User: The target is a cupin type-2 domain-containing protein from Dikarya.

Target sequence: MANFPTPSSEPPKHEMQHFPDMTTALPSESGEFRRVLWTGLYSQVVLMTIPVDGDIGEEVHTVDQILTFTSGKGLAQVGGEEQEVKAGDMVIVPAGTKHQFLNKGPTPLILYTVYSPAEHKPTTVHRTKEEGDREEEEGIDEAPAWSRRSKEQNEKEGWVKGE

Starting minibinder: GEEEERRIALELINKILLNLIRFVMEVGLYDELYEIVEEIGEAAVSNDIEEAIELLEEFIEEARERSEDSEEYIETFERYLEIIKERAERQR

The predicted pose of the binder on its target:
């Protein structure tokens, strides 16, 4: 992840964020189940690695999730449907949809995902799935309040100005 | 115990595979070399250590032949090979 911007816990400034070579973006050398790259007012970009023999457990999120796979092979289970996935594929999980992703290959399954709105703390790094499950249970991996506001509220409070 | 040893082995395998993938992606050899990485992964999850060693040796040779910018990666891969060989010797 050389040359990526450093994540910030503050609301984003009105400045470009450039993530070079996202199609070949990789975790650190140690491998990380989840690393938040950027959090905005309405979306969040996260890099994920599902280890060999691993999964993203069955969940229902109240946010949209767009997963783009960059390496490996897996199985997407979304809304009672199954789809084999591979590098180059994208899967959209609409809010309120039950889903699970399984690594079905002999190599790590690597993807970046966009949540809309944010799901995790802006600086979150989980080395393992178990670490992430524990932090969720403890209530310490929560998206910031400023990422949960409506467009109308953000405009009224002066965070953004349309037109 | 046996569960802890398996978990440690899986962590090592995933780390090695990620670094092989990092190399092939960063030097633009994914189409050429990813199949060998898959074969290494298959050998590793099947506990076929002799095959994993042989495949990693093949991977290192291909990496040397195909990329002039690979020296730091090659040193890392040769260190992985040493670790795997030492682990195999201790299990005898």
């Amino acid at each position: 992840m050389a040359n990526f911007p450093t994540p910030s816990s503050e609301p984003p400034k009105h400045e470009m964020q450039h993530f070079p070579d996202m199609t070949t973006a990789l975790p650190s050398e140690s491998g990380e189940f989840r690393r938040v790259l950027w959090t905005g007012l309405y979306s969040q970009v996260v890099l994920m690695t599902i280890p060999v023999d691993g999964d993203i457990g069955e969940e229902v999120h109240t946010v949209d999730q767009i997963l783009t796979f960059t390496s490996g092979k897996g199985l997407a289970q979304v809304g009672g449907e199954e789809q084999e996935v591979k590098a180059g594929d994208m899967v959209i999980v609409p809010a309120g949809t039950k889903h699970q992703f399984l690594n079905k290959g002999p190599t790590p399954l690597i993807l970046y995902t966009v949540y809309s709105p944010a799901e995790h703390k802006p600086t979150t790094v989980h080395r393992t799935k178990e670490e992430g499950d524990r932090e969720e249970e403890e209530g310490i991996d929560e998206a910031p309040a400023w990422s949960r506001r409506s467009k109308e509220q953000n405009e009224k409070e002066g965070w953004v100005k349309g037109e | 115990g046996e569960e802890e040893e398996r978990r440690i082995a899986l962590e090592l395998i995933n780390k090695i595979l990620l670094n092989l993938i990092r190399f092939v992606m960063e030097v633009g050899l994914y189409d050429e070399l990813y199949e060998i990485v898959e074969e290494i992964g298959e050998a590793a999850v099947s506990n076929d250590i002799e095959e994993a060693i042989e495949l990693l040796e093949e991977f290192i040779e291909e990496a040397r032949e195909r990329s002039e910018d690979s020296e730091e990666y090659i040193e890392t891969f040769e260190r992985y090979l040493e670790i795997i060989k030492e682990r195999a010797e201790r299990q005898r």

Reply: All structures and binding effects here are computed predictions, not measurements.

User: Binder N14, in helix 2, lies against target P51 and V52 and hydrogen-bonds to the V52 backbone. Is N14I likely to harm binding?

Reply: Yes, the predicted harm is large, and no reliable binding arrangement emerges. Isoleucine's side chain cannot hydrogen-bond, so the lost backbone link probably matters. The starting design remains the current lead.

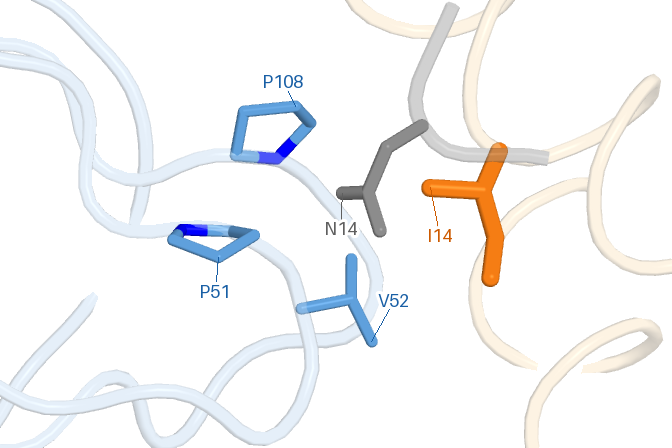
N14I overlaid on the lead's pose near target P51 and V52, with the old side chain gray, the new one orange and target residues blue. Only one of the repeated predictions is pictured each time, with dashes for its possible hydrogen bonds; only those that persist from model to model count as bonds in the text.

User: Binder G41, in helix 3, grazes target P106. Does G41F change the binder's hold?

Reply: Yes, it is predicted to lose much of its hold, leaving its placement uncertain. There is probably no room for a ring where glycine approaches the target's loop.

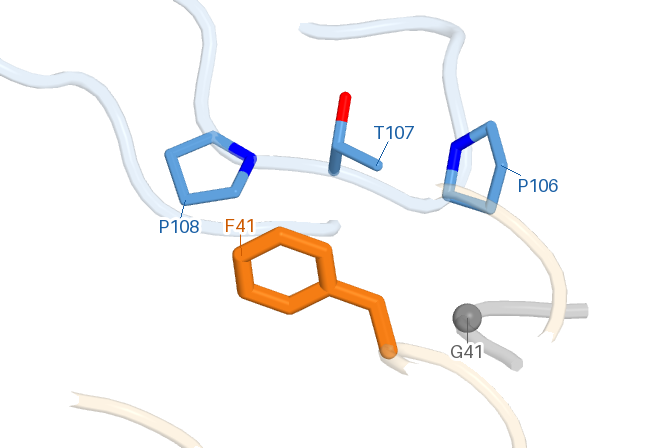
G41F beside target P106, T107 and P108.

User: Binder N14 meets target P51 and V52, while binder R22, also in helix 2, rests on target L26. Does N14W+R22L compromise recognition?

Reply: Yes, predicted recognition is worse, with no dependable docking. Tryptophan may again disrupt the backbone hydrogen bond, but either mutation could be responsible.

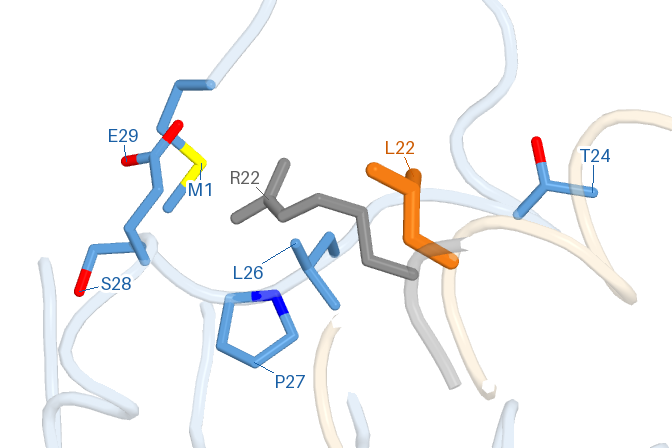
R22L near target L26, P27 and S28.

User: Binder N19 brushes target E29, binder R22 contacts target L26, and binder Y34, in helix 3, touches and hydrogen-bonds to target T107. Does N19D+R22L+Y34D bind more or less avidly?

Reply: Far less avidly, by prediction, and the complex is poorly defined. Aspartate at 19 could repel target E29, though the three effects cannot be separated.

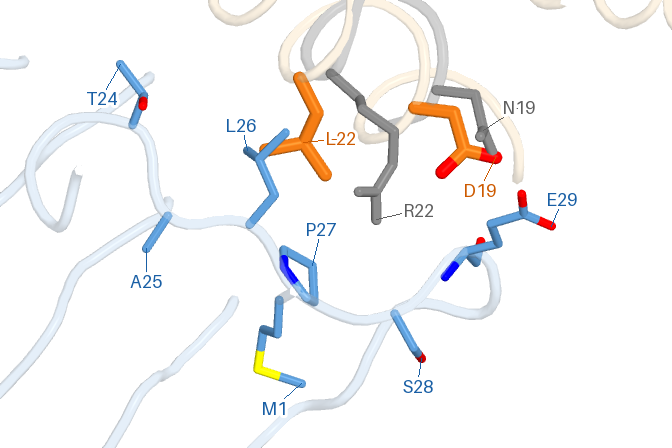
R22L and N19D overlaid on the lead's pose near target L26 and E29.

User: Binder R22 lies on target L26. In helix 3, V37 skims target T107 and E42 sits against target P106. Is the binder improved by R22L+V37Y+E42W?

Reply: It appears not; predicted binding worsens and the fit becomes uncertain. The larger side chain at 37 may crowd the loop. Every variant containing R22L has also lost ground, although always with other mutations present.

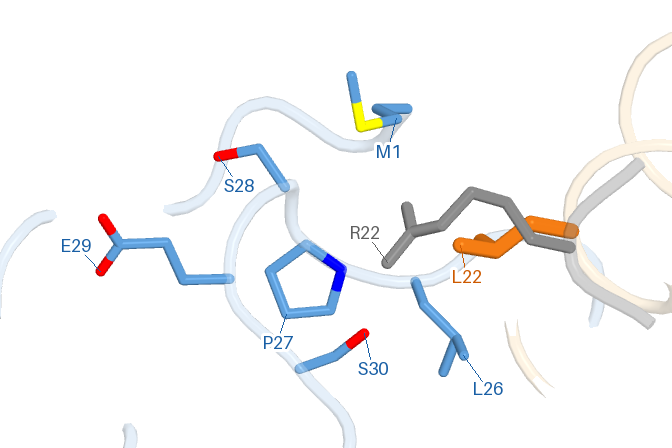
R22L beside target L26, P27 and S28.

User: What does R22H+G41S do to binding, given binder R22's contact with target L26 and binder G41's closeness to target P106?

Reply: It sharply weakens predicted binding, with no trustworthy placement. Even serine may be too large at 41, or histidine may lack the reach needed at 22.

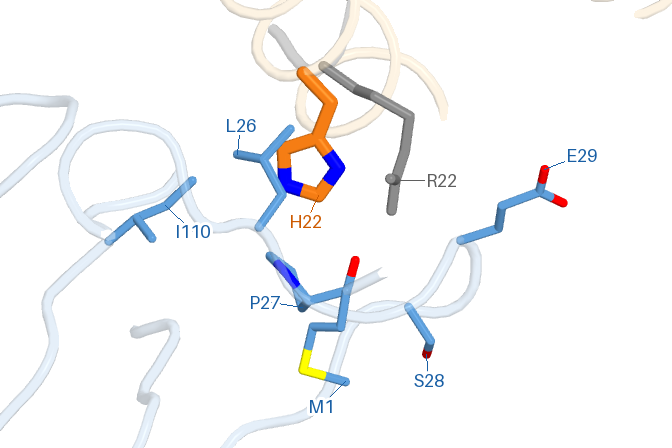
R22H overlaid on the lead's pose near target L26 and P27.

User: In helix 2, N19 grazes target E29, L20 has no regular partner, and M25 lies across target T24 and L26. Is N19H+L20M+M25K likely to be harmful?

Reply: No, it is likely neutral, so the lead stays. Binder H19 and M20 make no lasting contact, while K25 still touches target T24 and hydrogen-bonds to the backbones of target T23 and T70. Binder L18 picks up target L26 and binder E26 picks up target T24, but binder I21 leaves target P108. The gains and losses may cancel.

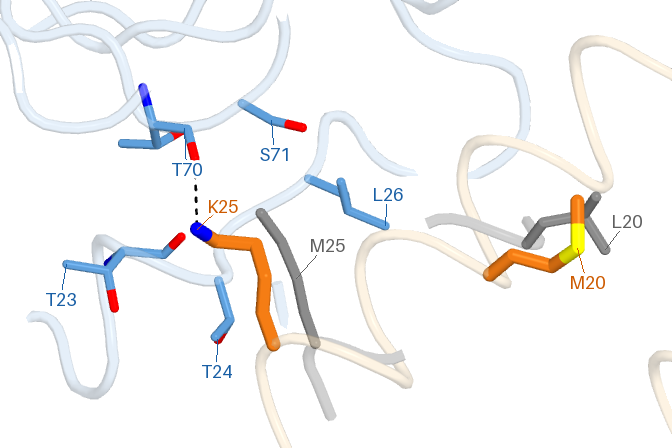
M25K and L20M near target T23, T24 and T70.

User: Binder L17 and L18, in helix 2, both press on target P108. Binder E38, in helix 3, touches target P106 and forms a salt bridge with target K73. Does L17D+L18A+E38V alter the hold?

Reply: Yes, the modelled hold is far weaker, with no settled arrangement. Placing a charge in a hydrophobic patch, trimming its neighbor and removing a salt bridge could each contribute.

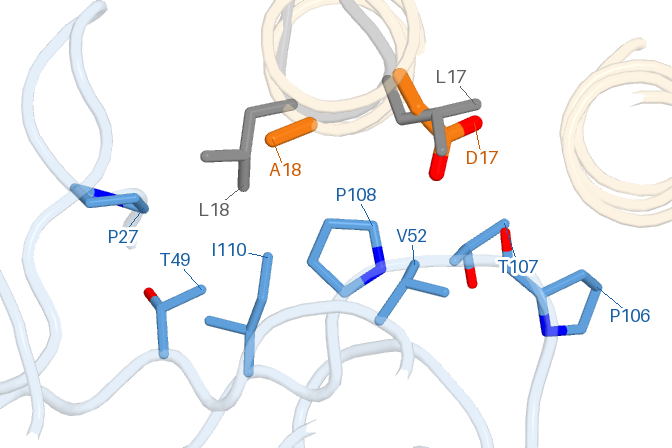
L18A and L17D overlaid on the lead's pose near target P108.

User: Binder L18 contacts target P108, and binder N19 just reaches target E29. Does L18K+N19S compromise recognition?

Reply: Yes, computed recognition declines and the docking is unreliable. Lysine seems the likelier cause, since a charge suits a proline surface poorly and position 19 tolerates histidine in another variant. Neither mutation is isolated, though.

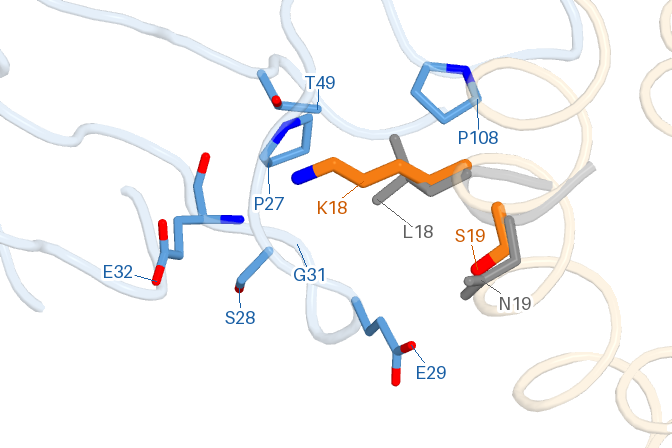
L18K and N19S overlaid on the lead's pose near target E29 and P108.

User: Binder Y34 rests against target T107 and hydrogen-bonds to it. Does Y34S bind more or less avidly than the current lead?

Reply: About equally avidly in the prediction, so Y34 stays. Serine makes no consistent target contact, which suggests that the tyrosine's interactions are dispensable here.

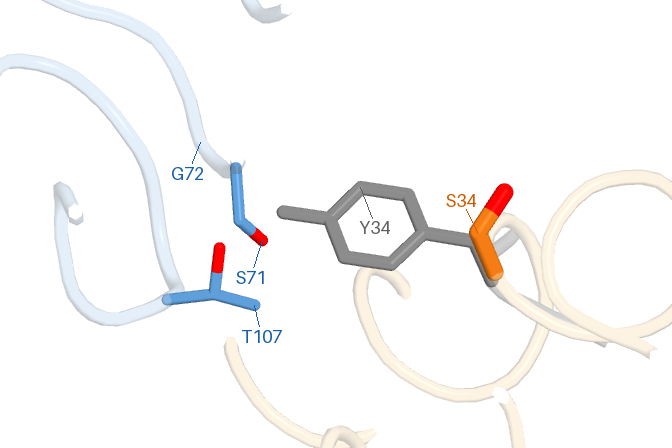
Y34S near target S71, G72 and T107.

User: Binder L17 touches target P108, binder E38 pairs with target K73, and both E38 and E42 meet target P106. Is L17F+E38D+E42R an improvement?

Reply: It appears not; predicted binding is much worse, and no clear complex forms in the model. Aspartate may be too short to reach target K73, arginine could repel that lysine, and the rigid ring at 17 may fit badly.

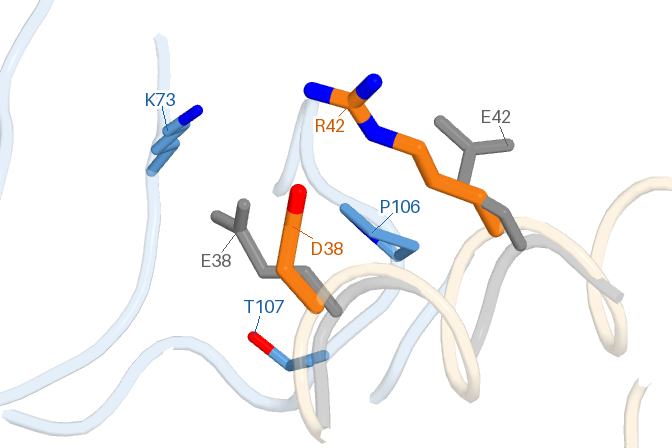
E38D and E42R overlaid on the lead's pose near target K73 and P106.

User: Binder R22 leans on target L26. What does R22K do to binding?

Reply: Nothing notable; predicted binding holds steady, and the lead keeps arginine. Lysine maintains the contact with target L26, probably because it offers a similar long, flexible hydrocarbon stem.

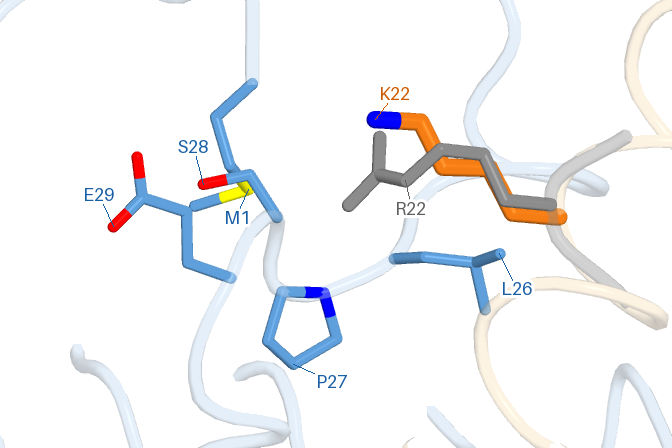
R22K beside target L26 and P27.

User: Binder R6, in helix 1, brushes target D53, and binder E42 lies on target P106. Is R6H+E42Y likely to be harmful?

Reply: No, it is likely beneficial, and it becomes the current lead. Binder H6 has no persistent contact, while Y42 keeps the one with target P106. Aromatic rings often stack well on proline, but tyrosine cannot take sole credit, and the earlier variant containing E42W fares worse than its lead.

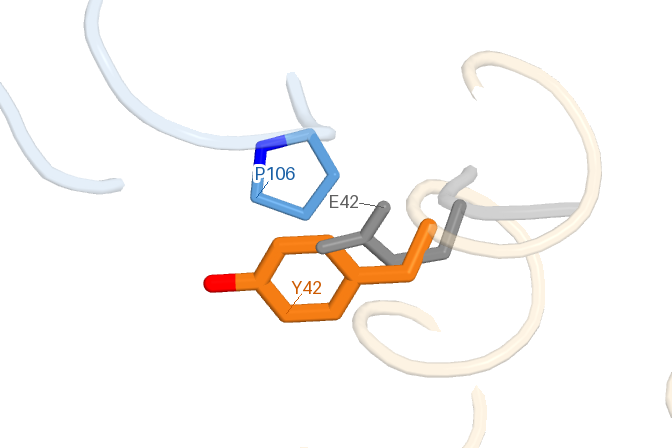
E42Y beside target P106.

User: Binder L17 sits against target P108. If we swap in L17M, does the hold change?

Reply: Yes, it is predicted to hold on much better, and this is the new lead. Binder M17 now lies against target T107. Further contacts appear along helix 3: Y30 with target A87, V45 with target P106, and E38 nestling against its salt-bridge partner, target K73. Flexible, unbranched methionine may let both helices settle more snugly.

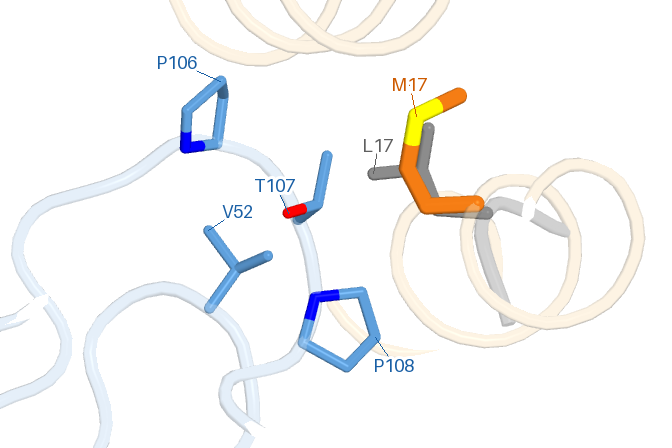
L17M near target P106, T107 and P108.

User: In this lead, binder H6 grazes target D53 and binder M25 covers target T24 and L26. Does H6R+M25Q compromise recognition?

Reply: Yes, predicted recognition suffers greatly. Binder R6 makes no regular contact. Q25 keeps target T24, loses target L26 and hydrogen-bonds to the target's T70 backbone. These modest shifts do not explain so large a drop.

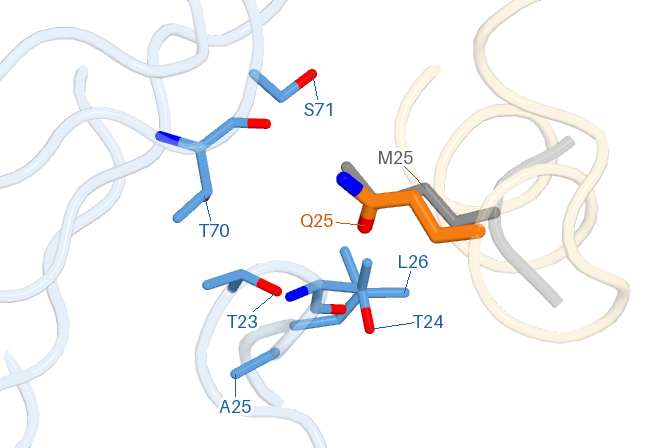
M25Q near target T24, L26 and T70.

User: Binder Y34 now touches target G72 and T107, hydrogen-bonding to the latter. Binder G41 skims target P106, and binder V45 rests on it. Does Y34L+G41A+V45N bind more or less avidly?

Reply: Much less avidly, as modelled, with no convincing placement. Every replacement of G41 so far accompanies a large loss, suggesting tight space, though polar asparagine at 45 could also hurt.

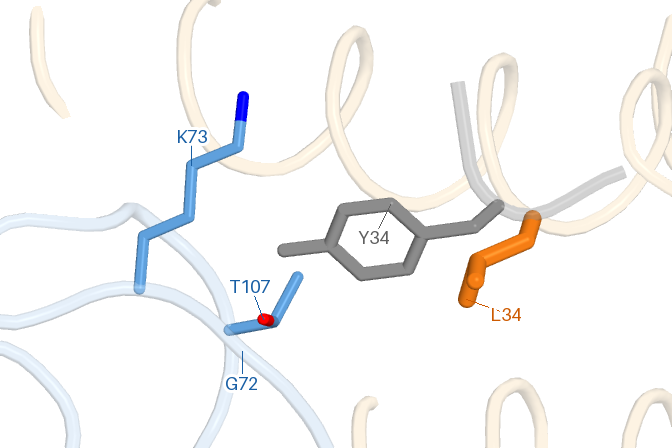
Y34L overlaid on the lead's pose near target G72 and T107.

User: Binder N14 engages target P51 and V52, binder M17 meets target T107, and binder E38 contacts target K73 and P106. Is the binder improved by N14I+M17Y+E38Y?

Reply: It appears not; predicted binding falls steeply and the arrangement is unresolved. N14I is damaging alone in the starting design, and E38Y removes the salt bridge, so little can be concluded about M17Y.

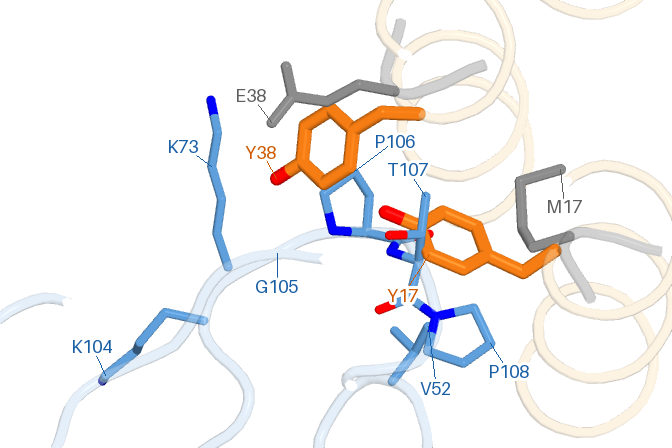
E38Y and M17Y overlaid on the lead's pose near target K73, P106 and T107.

User: Binder M25 spans target T24 and L26. In helix 3, A44 has no regular partner and V45 touches target P106. What does M25Q+A44L+V45L do to binding?

Reply: It strengthens predicted binding and takes the lead. This time binder Q25 retains both contacts while hydrogen-bonding to the target's T70 backbone. L44 stays clear of the target, and the longer L45 reaches both target V52 and P106. Binder I21 gains target T107, while binder Y30 loses a hydrogen bond to target S71 and binder E38 keeps its salt bridge but less close contact with target K73. Since M25Q also occurs in a much poorer variant, the added hydrophobic reach at 45 is a plausible, unproven explanation.

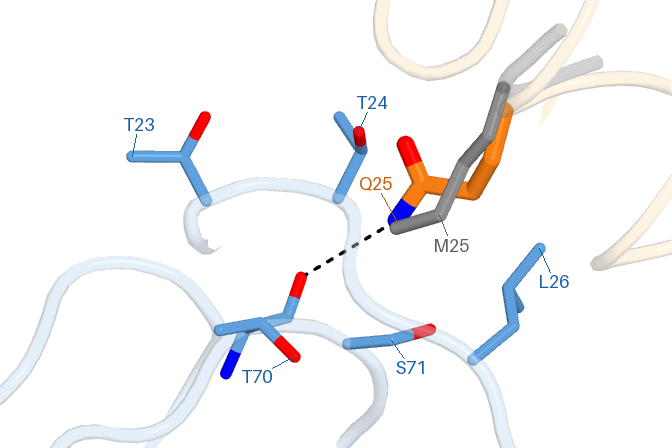
M25Q beside target T24, L26 and T70.

User: Which design is best overall?

Reply: This latest lead, predicted to bind far better than the start, with a confidently modelled interface. It carries R6H+L17M+M25Q+E42Y+A44L+V45L.

Final sequence: GEEEEHRIALELINKIMLNLIRFVQEVGLYDELYEIVEEIGYALLSNDIEEAIELLEEFIEEARERSEDSEEYIETFERYLEIIKERAERQR

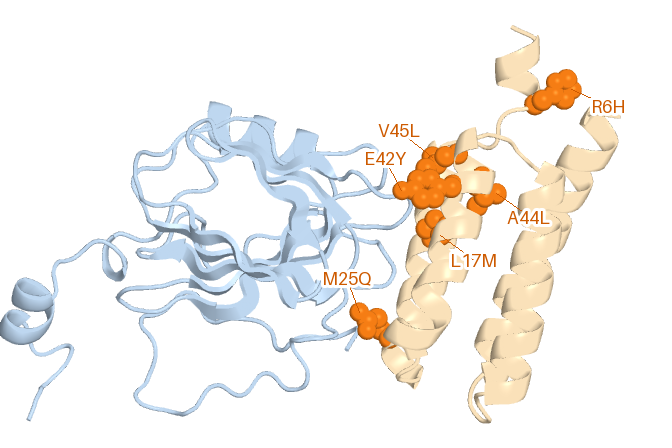
The final complex, with the target pale blue, the binder pale orange and side chains that differ from the start as orange spheres.

User: What does this target want from a binder?

Reply: The predictions favor helices 2 and 3 covering the target's P106–P108 loop with largely nonpolar side chains. Methionine at binder position 17 is the clearest single gain, joining I21 against target T107. L18 covers target P27 and P108, while Y42 and L45 meet target P106, though the last two are supported only in combinations.

Around that patch, they favor asparagine at binder 14 for the target's V52 backbone, glutamate at 38 for target K73, and a long arginine or lysine at 22 against target L26. Binder 25 can use a long polar side chain to reach the target's T70 backbone, without a clear benefit of its own. Binder Y30 adds contacts with target S71, G72 and A87, while Y34 appears replaceable by serine, at least in the starting design.

The predictions most clearly disfavor isoleucine at binder 14 and bulk at 41, where glycine is safest. With less certainty, they also argue against charges at 17 or 18 and against giving up the glutamate at 38.